Interviewer: The target is an XRE family transcriptional regulator from Betaproteobacteria, possibly a single domain of it.

Target sequence: MMPSDSDPRWLSLLRAEAARTSIAATAALLGYSRTSISLALAGRYTARTDTLARVVVERLDTPVDCPYLGETLESDVCRSYCTGPAPSHNPLKMAHWRACQQCQNCCKTEK

Starting minibinder: SLSPDDYDYYANYVYDEFAYETGNNSDSDDDVDAVVAAMAALSEAELDAVLAAILARKGVDAATSAEVRRLMRRQWREWRRRLGYRRRG

Here is the predicted structure of the unmutated complex.
């Protein structure tokens, strides 16, 4: 599934972390108020977003240690493994996908 | 003279205090819509007065307070325009 091309990268990263943990935990991680993060996610943040965008990228766009593969992945690569459709025709890929559904690193669990 | 990082810090503080003052400080995402609605319902003069009070309680000097409020009012006007709120008084 293609990500929306209307969302900037920092906003995609912010959404993913809020979904993985919570808005409150994400705000604490970034040093922002919960209200500010909620406004940014709703497209209603009235302050300049340049500073927030920089902080989000700096803190959230970091390599992820993948426990299943035993290697470090870029956050986008990790997301591609956990947010894609179940690869039911490949037992090895299916095992990886299942591991990602239980992994705390999977910040993009789509319904 | 106010750096983007300093402006962001004060704006962030103001949003937290505004949510608290309006009773919209729960953990629910529904309360965010209430905070936005409450902020958008204020006139610009009312917004300025609330912002001034919040910054004064934090001990922000008058010159910094004026600059933060000017920038927040400018962005607030754009936000209201994007959200379709009418000038109704």
């Amino acid at each position: 599934m293609m990500p929306s091309d209307s969302d900037p990268r920092w906003l995609s990263l912010l959404r993913a972390e809020a979904a993985r943990t919570s808005i409150a935990a994400t705000a604490a991680l970034l040093g922002y108020s919960r209200t500010s993060i909620s406004l940014a996610l709703a497209g209603r943040y009235t302050a300049r977003t340049d500073t927030l965008a920089r902080v989000v990228v700096e803190r959230l766009d970091t390599p992820v240690d993948c426990p299943y593969l035993g290697e470090t992945l870029e956050s986008d690569v990790c997301r591609s493994y956990c947010t894609g459709p179940a690869p039911s025709h490949n037992p090895l890929k299916m095992a990886h996908w299942r591991a990602c559904q239980q992994c705390q690193n999977c910040c993009k669990t789509e319904k | 003279s106010l750096s983007p990082d300093d402006y962001d810090y004060y704006a962030n503080y103001v949003y937290d205090e505004f949510a608290y003052e309006t009773g919209n400080n729960s953990d629910s995402d529904d309360d965010v819509d209430a905070v936005v609605a409450a902020m958008a319902a204020l006139s610009e003069a009312e917004l300025d007065a609330v912002l001034a009070a919040i910054l004064a309680r934090k001990g922000v000097d008058a010159a910094t307070s004026a600059e933060v409020r000017r920038l927040m009012r400018r962005q607030w006007r754009e936000w209201r325009r994007r959200l379709g709120y009418r000038r109704r008084g």

How does this design sit?

Designer: The prediction finds no settled place for its 89 residues on the target. Every structure and outcome here is a model's computed view, not a laboratory measurement. Each step changes the binder and is compared with the incumbent, the best design so far.

Interviewer: The first step makes D5S, N12W and Y15A in helix 1, where no contacts are established. Is it true that binding would be unaffected?

Designer: No, predicted binding drops. Trimming two side chains and enlarging another leaves the binder unplaced.

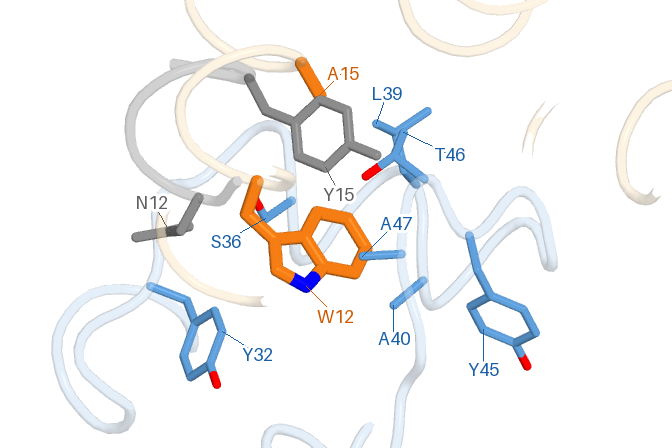
N12W and Y15A near target Y32, S36, L39 and Y45, with old side chains gray, new ones orange and target residues blue. Each close-up shows one of several predicted models, with close polar atoms joined by dashes; a bond that most other predictions lack is treated as absent in the text.

Interviewer: Next come V35L and V36K in helix 2, with Q75V in helix 4, again without known partners. Does this variant bind less well than the incumbent?

Designer: Yes, less well in the prediction. With no reliable pose before or after, contacts cannot say why.

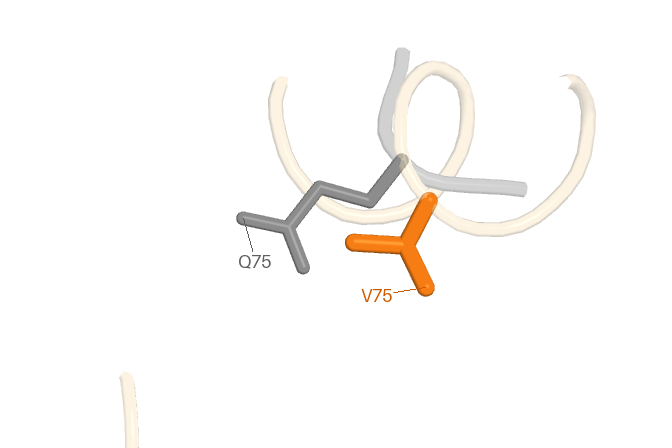
Q75V, old binder overlaid on the new pose, with no target residue close enough to draw.

Interviewer: Which direction does binding move with N12I in helix 1 and V32Y in helix 2?

Designer: Downward, as modelled. Isoleucine gives up a polar amide and tyrosine adds bulk, but no definite interface forms.

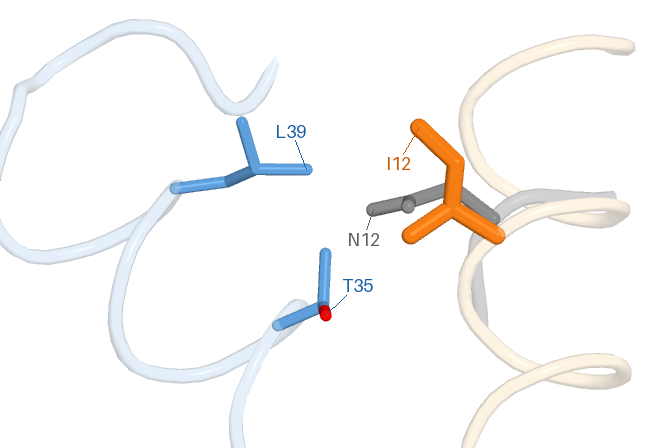
N12I near target T35 and L39, old binder overlaid on the new pose.

Interviewer: Do Y15D and A19K in helix 1, plus V32T, compromise binding?

Designer: Yes, they are predicted to. All three make the surface more polar, and the binder's placement stays uncertain.

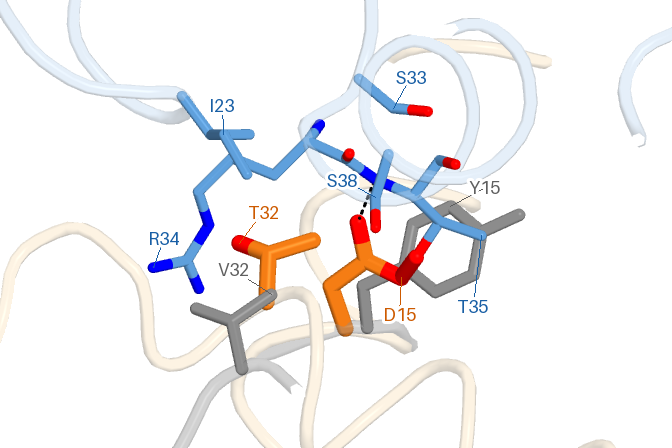
Y15D and V32T near target S33, R34, T35 and S38, old binder overlaid on the new pose.

Interviewer: Give me a call on D16L and A19L, a turn apart on helix 1: keep, cut, or indifferent?

Designer: Cut; computed binding worsens. Neighbouring leucines offer a greasy patch, but it finds no clear partner.

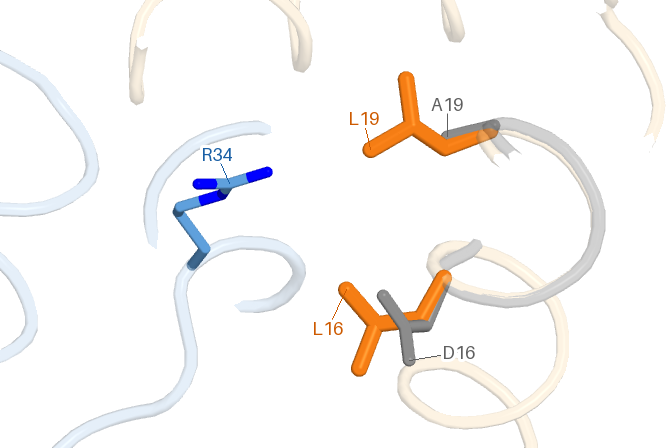
A19L and D16L near target R34, old binder overlaid on the new pose.

Interviewer: Does binding get worse or better when D5Q and D16N turn two helix 1 acids into amides?

Designer: Worse, the model suggests. Shedding that negative charge does not settle the pose.

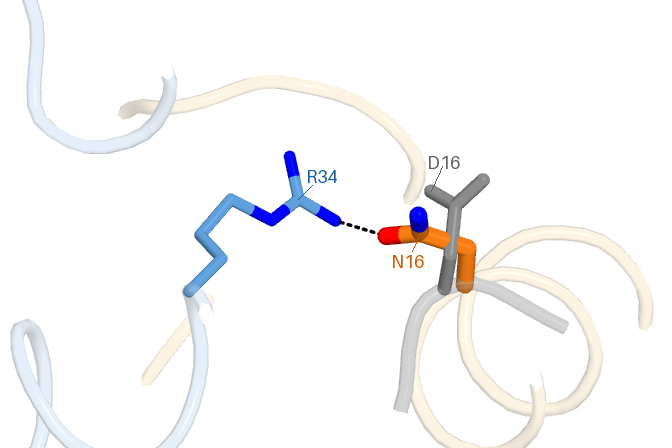
D16N near target R34, old binder overlaid on the new pose.

Interviewer: Would P4N, D5E and D8K, at the beginning of helix 1, leave binding unaffected?

Designer: No, it is expected to fall. The changes include a charge reversal, but there is no trustworthy interface to read a cause from.

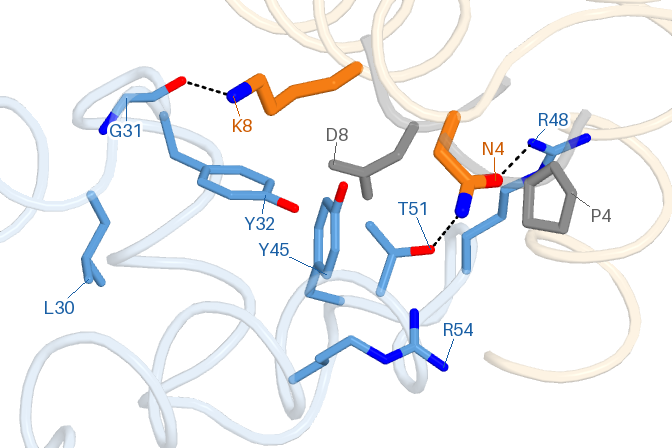
D8K and P4N near target Y32, Y45, R48, T51 and R54.

Interviewer: D5E, now paired with D29E in helix 2, lengthens two acids. Does that variant bind less well?

Designer: Yes, by the prediction. The same charges with longer reach still give no firm docking.

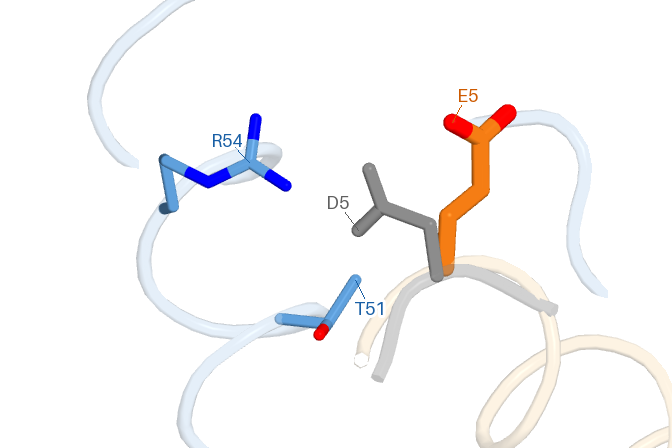
D5E near target T51 and R54.

Interviewer: Which way does binding move with N12A and A19M on helix 1?

Designer: Predicted binding moves down, and the pose remains unresolved. The starting design is still the incumbent.

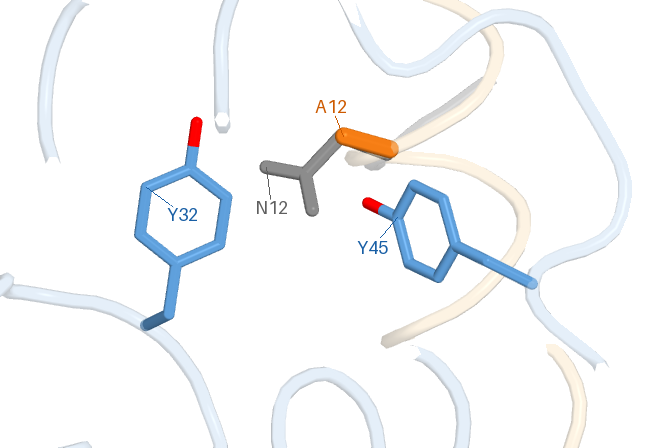
N12A near target Y32 and Y45, old binder overlaid on the new pose.

Interviewer: Do A11V and Y15H in helix 1, with V35L in helix 2, compromise binding? These positions have no defined contacts either.

Designer: No, they bring a large predicted improvement, and all three carry forward. The binder now docks convincingly. V11 rests against target Y45 and A47, and L35 against target L39. H15 nestles among target T35, L39, Y45 and T46, hydrogen bonding to that chain's S36 and T46.

Histidine is smaller than tyrosine and has two ring nitrogens, so it plausibly suits a niche combining hydroxyls with hydrophobic surface, while valine adds packing beside it. No substitution is isolated, though, and V35L also appeared in an earlier variant that fared worse.

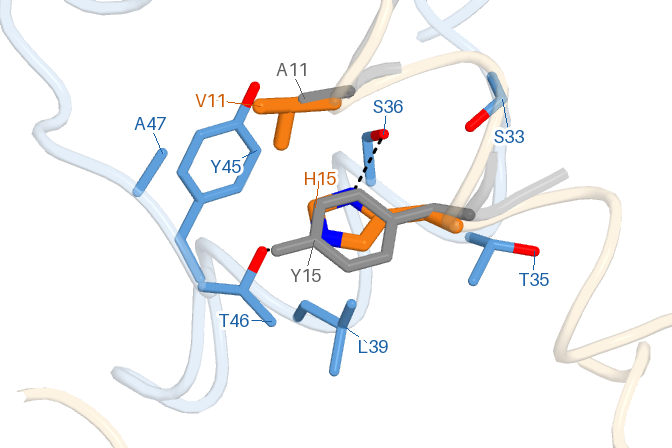
Y15H and A11V near target T35, S36, L39, Y45, T46 and A47.

Interviewer: Next are V11P, N12D and H15Y. V11 and H15 hold the contacts you describe, while N12 lies against target Y32 and hydrogen bonds to target S36 and S33, including the latter's backbone. Keep, cut, or indifferent?

Designer: Cut; modelled binding worsens sharply, and the pose is lost. Proline can disrupt a helix, aspartate's side chain cannot donate a hydrogen bond, and tyrosine may crowd the histidine's niche. Any of these could be responsible.

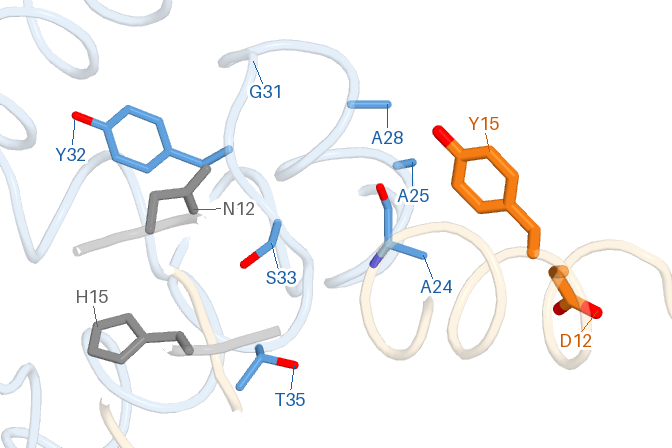
H15Y and N12D near target G31, Y32, S33 and T35, variant overlaid on the earlier pose.

Interviewer: What about P4N, V32A and M39K? P4 grazes target T51. In helix 2, V32 brushes target S38, L39 and A42, and M39 just reaches target T46. Worse or better?

Designer: Worse, most likely, going by the model. N4 skims target D50 and T51, A32 packs against target L39, and K39 only brushes target T46. Elsewhere, H15 trades packing on target T46 for target S36, and the binder's W79 loses its hydrogen bond to the backbone of target R44. The group may loosen the grip on that target loop.

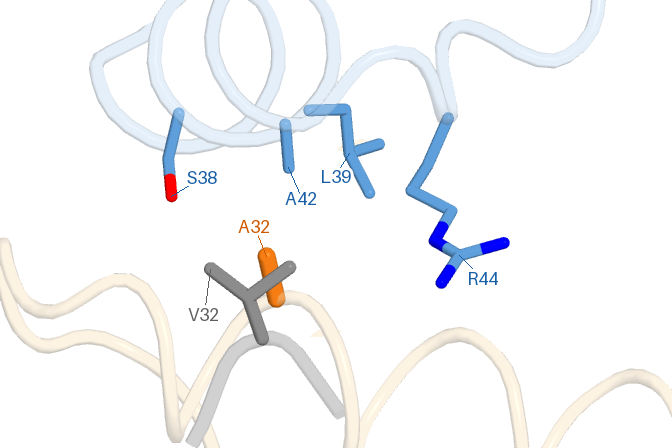
V32A near target S38, L39, A42 and R44.

Interviewer: Now S26G and M72Y. S26, in a binder loop, hydrogen bonds through its backbone to target R34; M72, in helix 4, has no lasting partner. Would binding be unaffected?

Designer: No, predicted binding rises, and both join the incumbent. Y72 packs against target T46 and hydrogen bonds to it. The binder's M39 now packs there too, and its Q75 bonds to the backbone of target R48. G26's backbone bonds to target S38 instead, while the binder's N25 loses a backbone bond to target R34 and its D27 loses packing on target I23 and R34.

Tyrosine's ring and hydroxyl seem suited to threonine's methyl and hydroxyl, and glycine may let the loop resettle. Their shares cannot be separated.

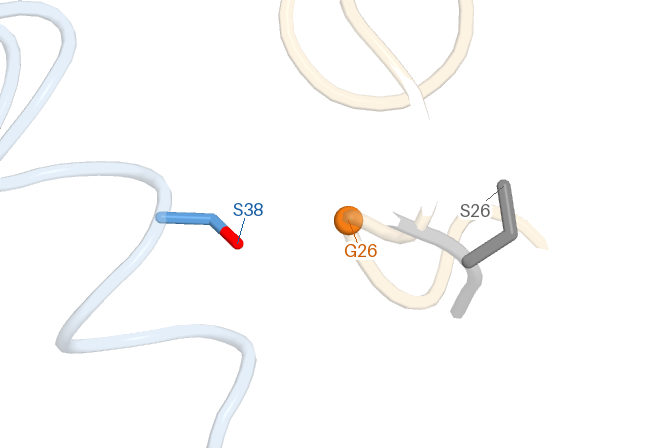
S26G near target S38, old binder overlaid on the new pose.

Interviewer: On helix 1, D8 hydrogen bonds to target Y32 and Y45 and packs against target Y32 and T51, while D16 touches target S33. Does the D8N, D16E variant bind less well?

Designer: Yes, far less well in the prediction. N8 loses the bond to target Y45 but keeps the rest, and E16 still touches target S33. A carboxylate may accept hydrogen bonds from both tyrosines better than a neutral amide does, although D16E could contribute to the drop.

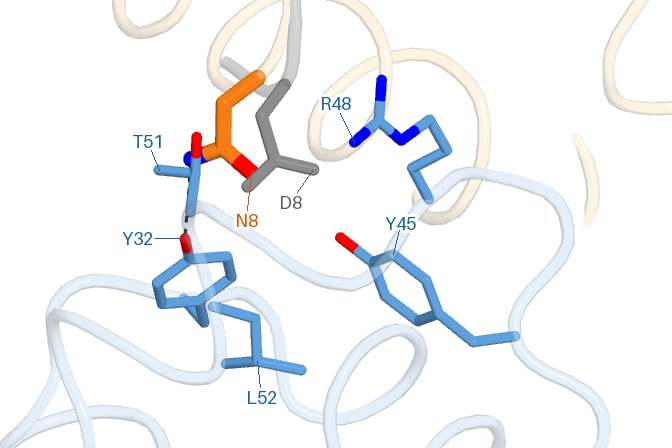
D8N near target Y32, Y45, R48, T51 and L52.

Interviewer: E17 in helix 1 and N24 in the following loop make no persistent target contact. Which direction does binding move with E17Q and N24I?

Designer: Upward, as computed, so both are kept. Neither new residue engages the target steadily, and contacts do not explain the gain. An indirect effect on the binder's charge or loop shape is only a guess.

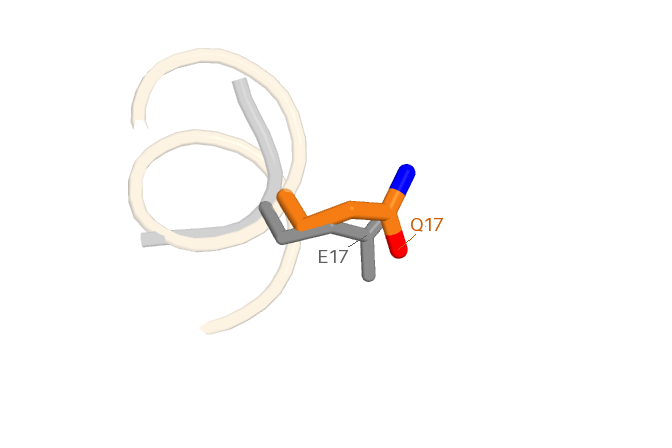
E17Q, with no target residue close enough to draw.

Interviewer: N12 still meets target Y32, S33 and S36, and L83 in helix 4 leans on target R44. Do N12D and L83R compromise binding?

Designer: Yes, the predicted loss is large. D12 retains hydrogen bonds to the same residues and adds packing on target S33, but R83 puts a positive charge beside target R44. H15 stops packing on target T46, and G26 loses its bond to target S38. New contacts from the binder's Y7, N25 and D27 do not compensate. Repulsion between the arginines is a plausible cause, yet N12D was also in the variant that lost its pose, so it remains suspect.

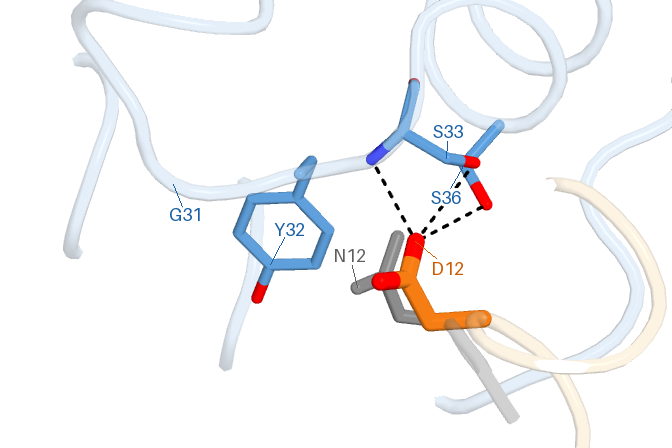
N12D near target G31, Y32, S33 and S36.

Interviewer: The binder's loop residue D27 packs against target R34 and forms a salt bridge with it, and M39 rests on target T46. Your call on D27K and M39L?

Designer: Cut; binding is expected to worsen. The salt bridge disappears, K27 and L39 only graze those target partners, and H15 loses its packing on target T46. Lysine is probably a poor neighbour for arginine, and branched leucine may lack methionine's reach.

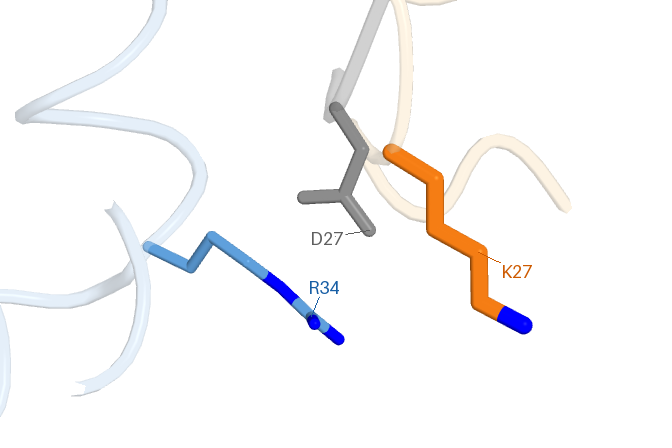
D27K near target R34.

Interviewer: Which design is best overall?

Designer: The one carrying A11V, Y15H, E17Q, N24I, S26G, V35L and M72Y. Its modelled interface is confident, and its predicted binding far exceeds the start's.

Final sequence: SLSPDDYDYYVNYVHDQFAYETGINGDSDDDVDALVAAMAALSEAELDAVLAAILARKGVDAATSAEVRRLYRRQWREWRRRLGYRRRG

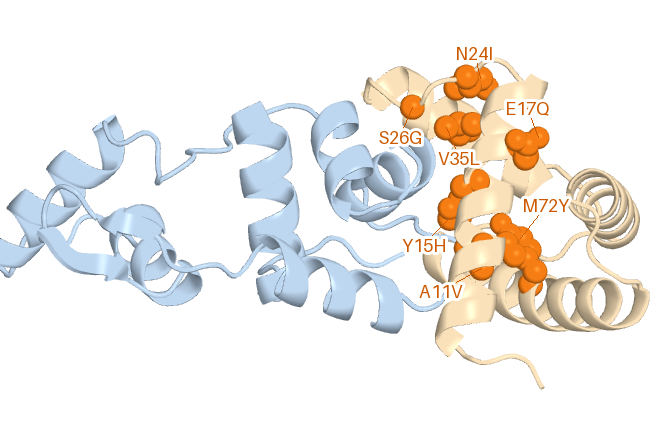
The final complex, target pale blue and binder pale orange, with side chains that differ from the start as orange spheres.

Interviewer: What does this target want from a binder?

Designer: The predictions favor a helix lying between the target's loops around Y32 and Y45. On that helix, they favor aspartate at 8 for both tyrosines, a compact hydrophobic valine at 11, asparagine at 12 for target S33 and S36, and histidine at 15 bridging target S36 and T46.

The target's R44 to R48 loop is also held by the binder's M39, Y72, Q75 and W79, which supply packing and hydrogen bonds, several to its backbone. Around the rim, binder acids meet target arginines: D5 with R54, D27 with R34, and D33 with R44. The binder's V36 and L83 add hydrophobic packing on that last arginine, and G26 offers its backbone to target S38.

The predictions disfavor positive charge at binder positions 27 and 83, proline at 11, tyrosine at 15, replacing M39, and swapping acid for amide at 8 or the reverse at 12. Because the substitutions came in groups, each of these preferences is an inference.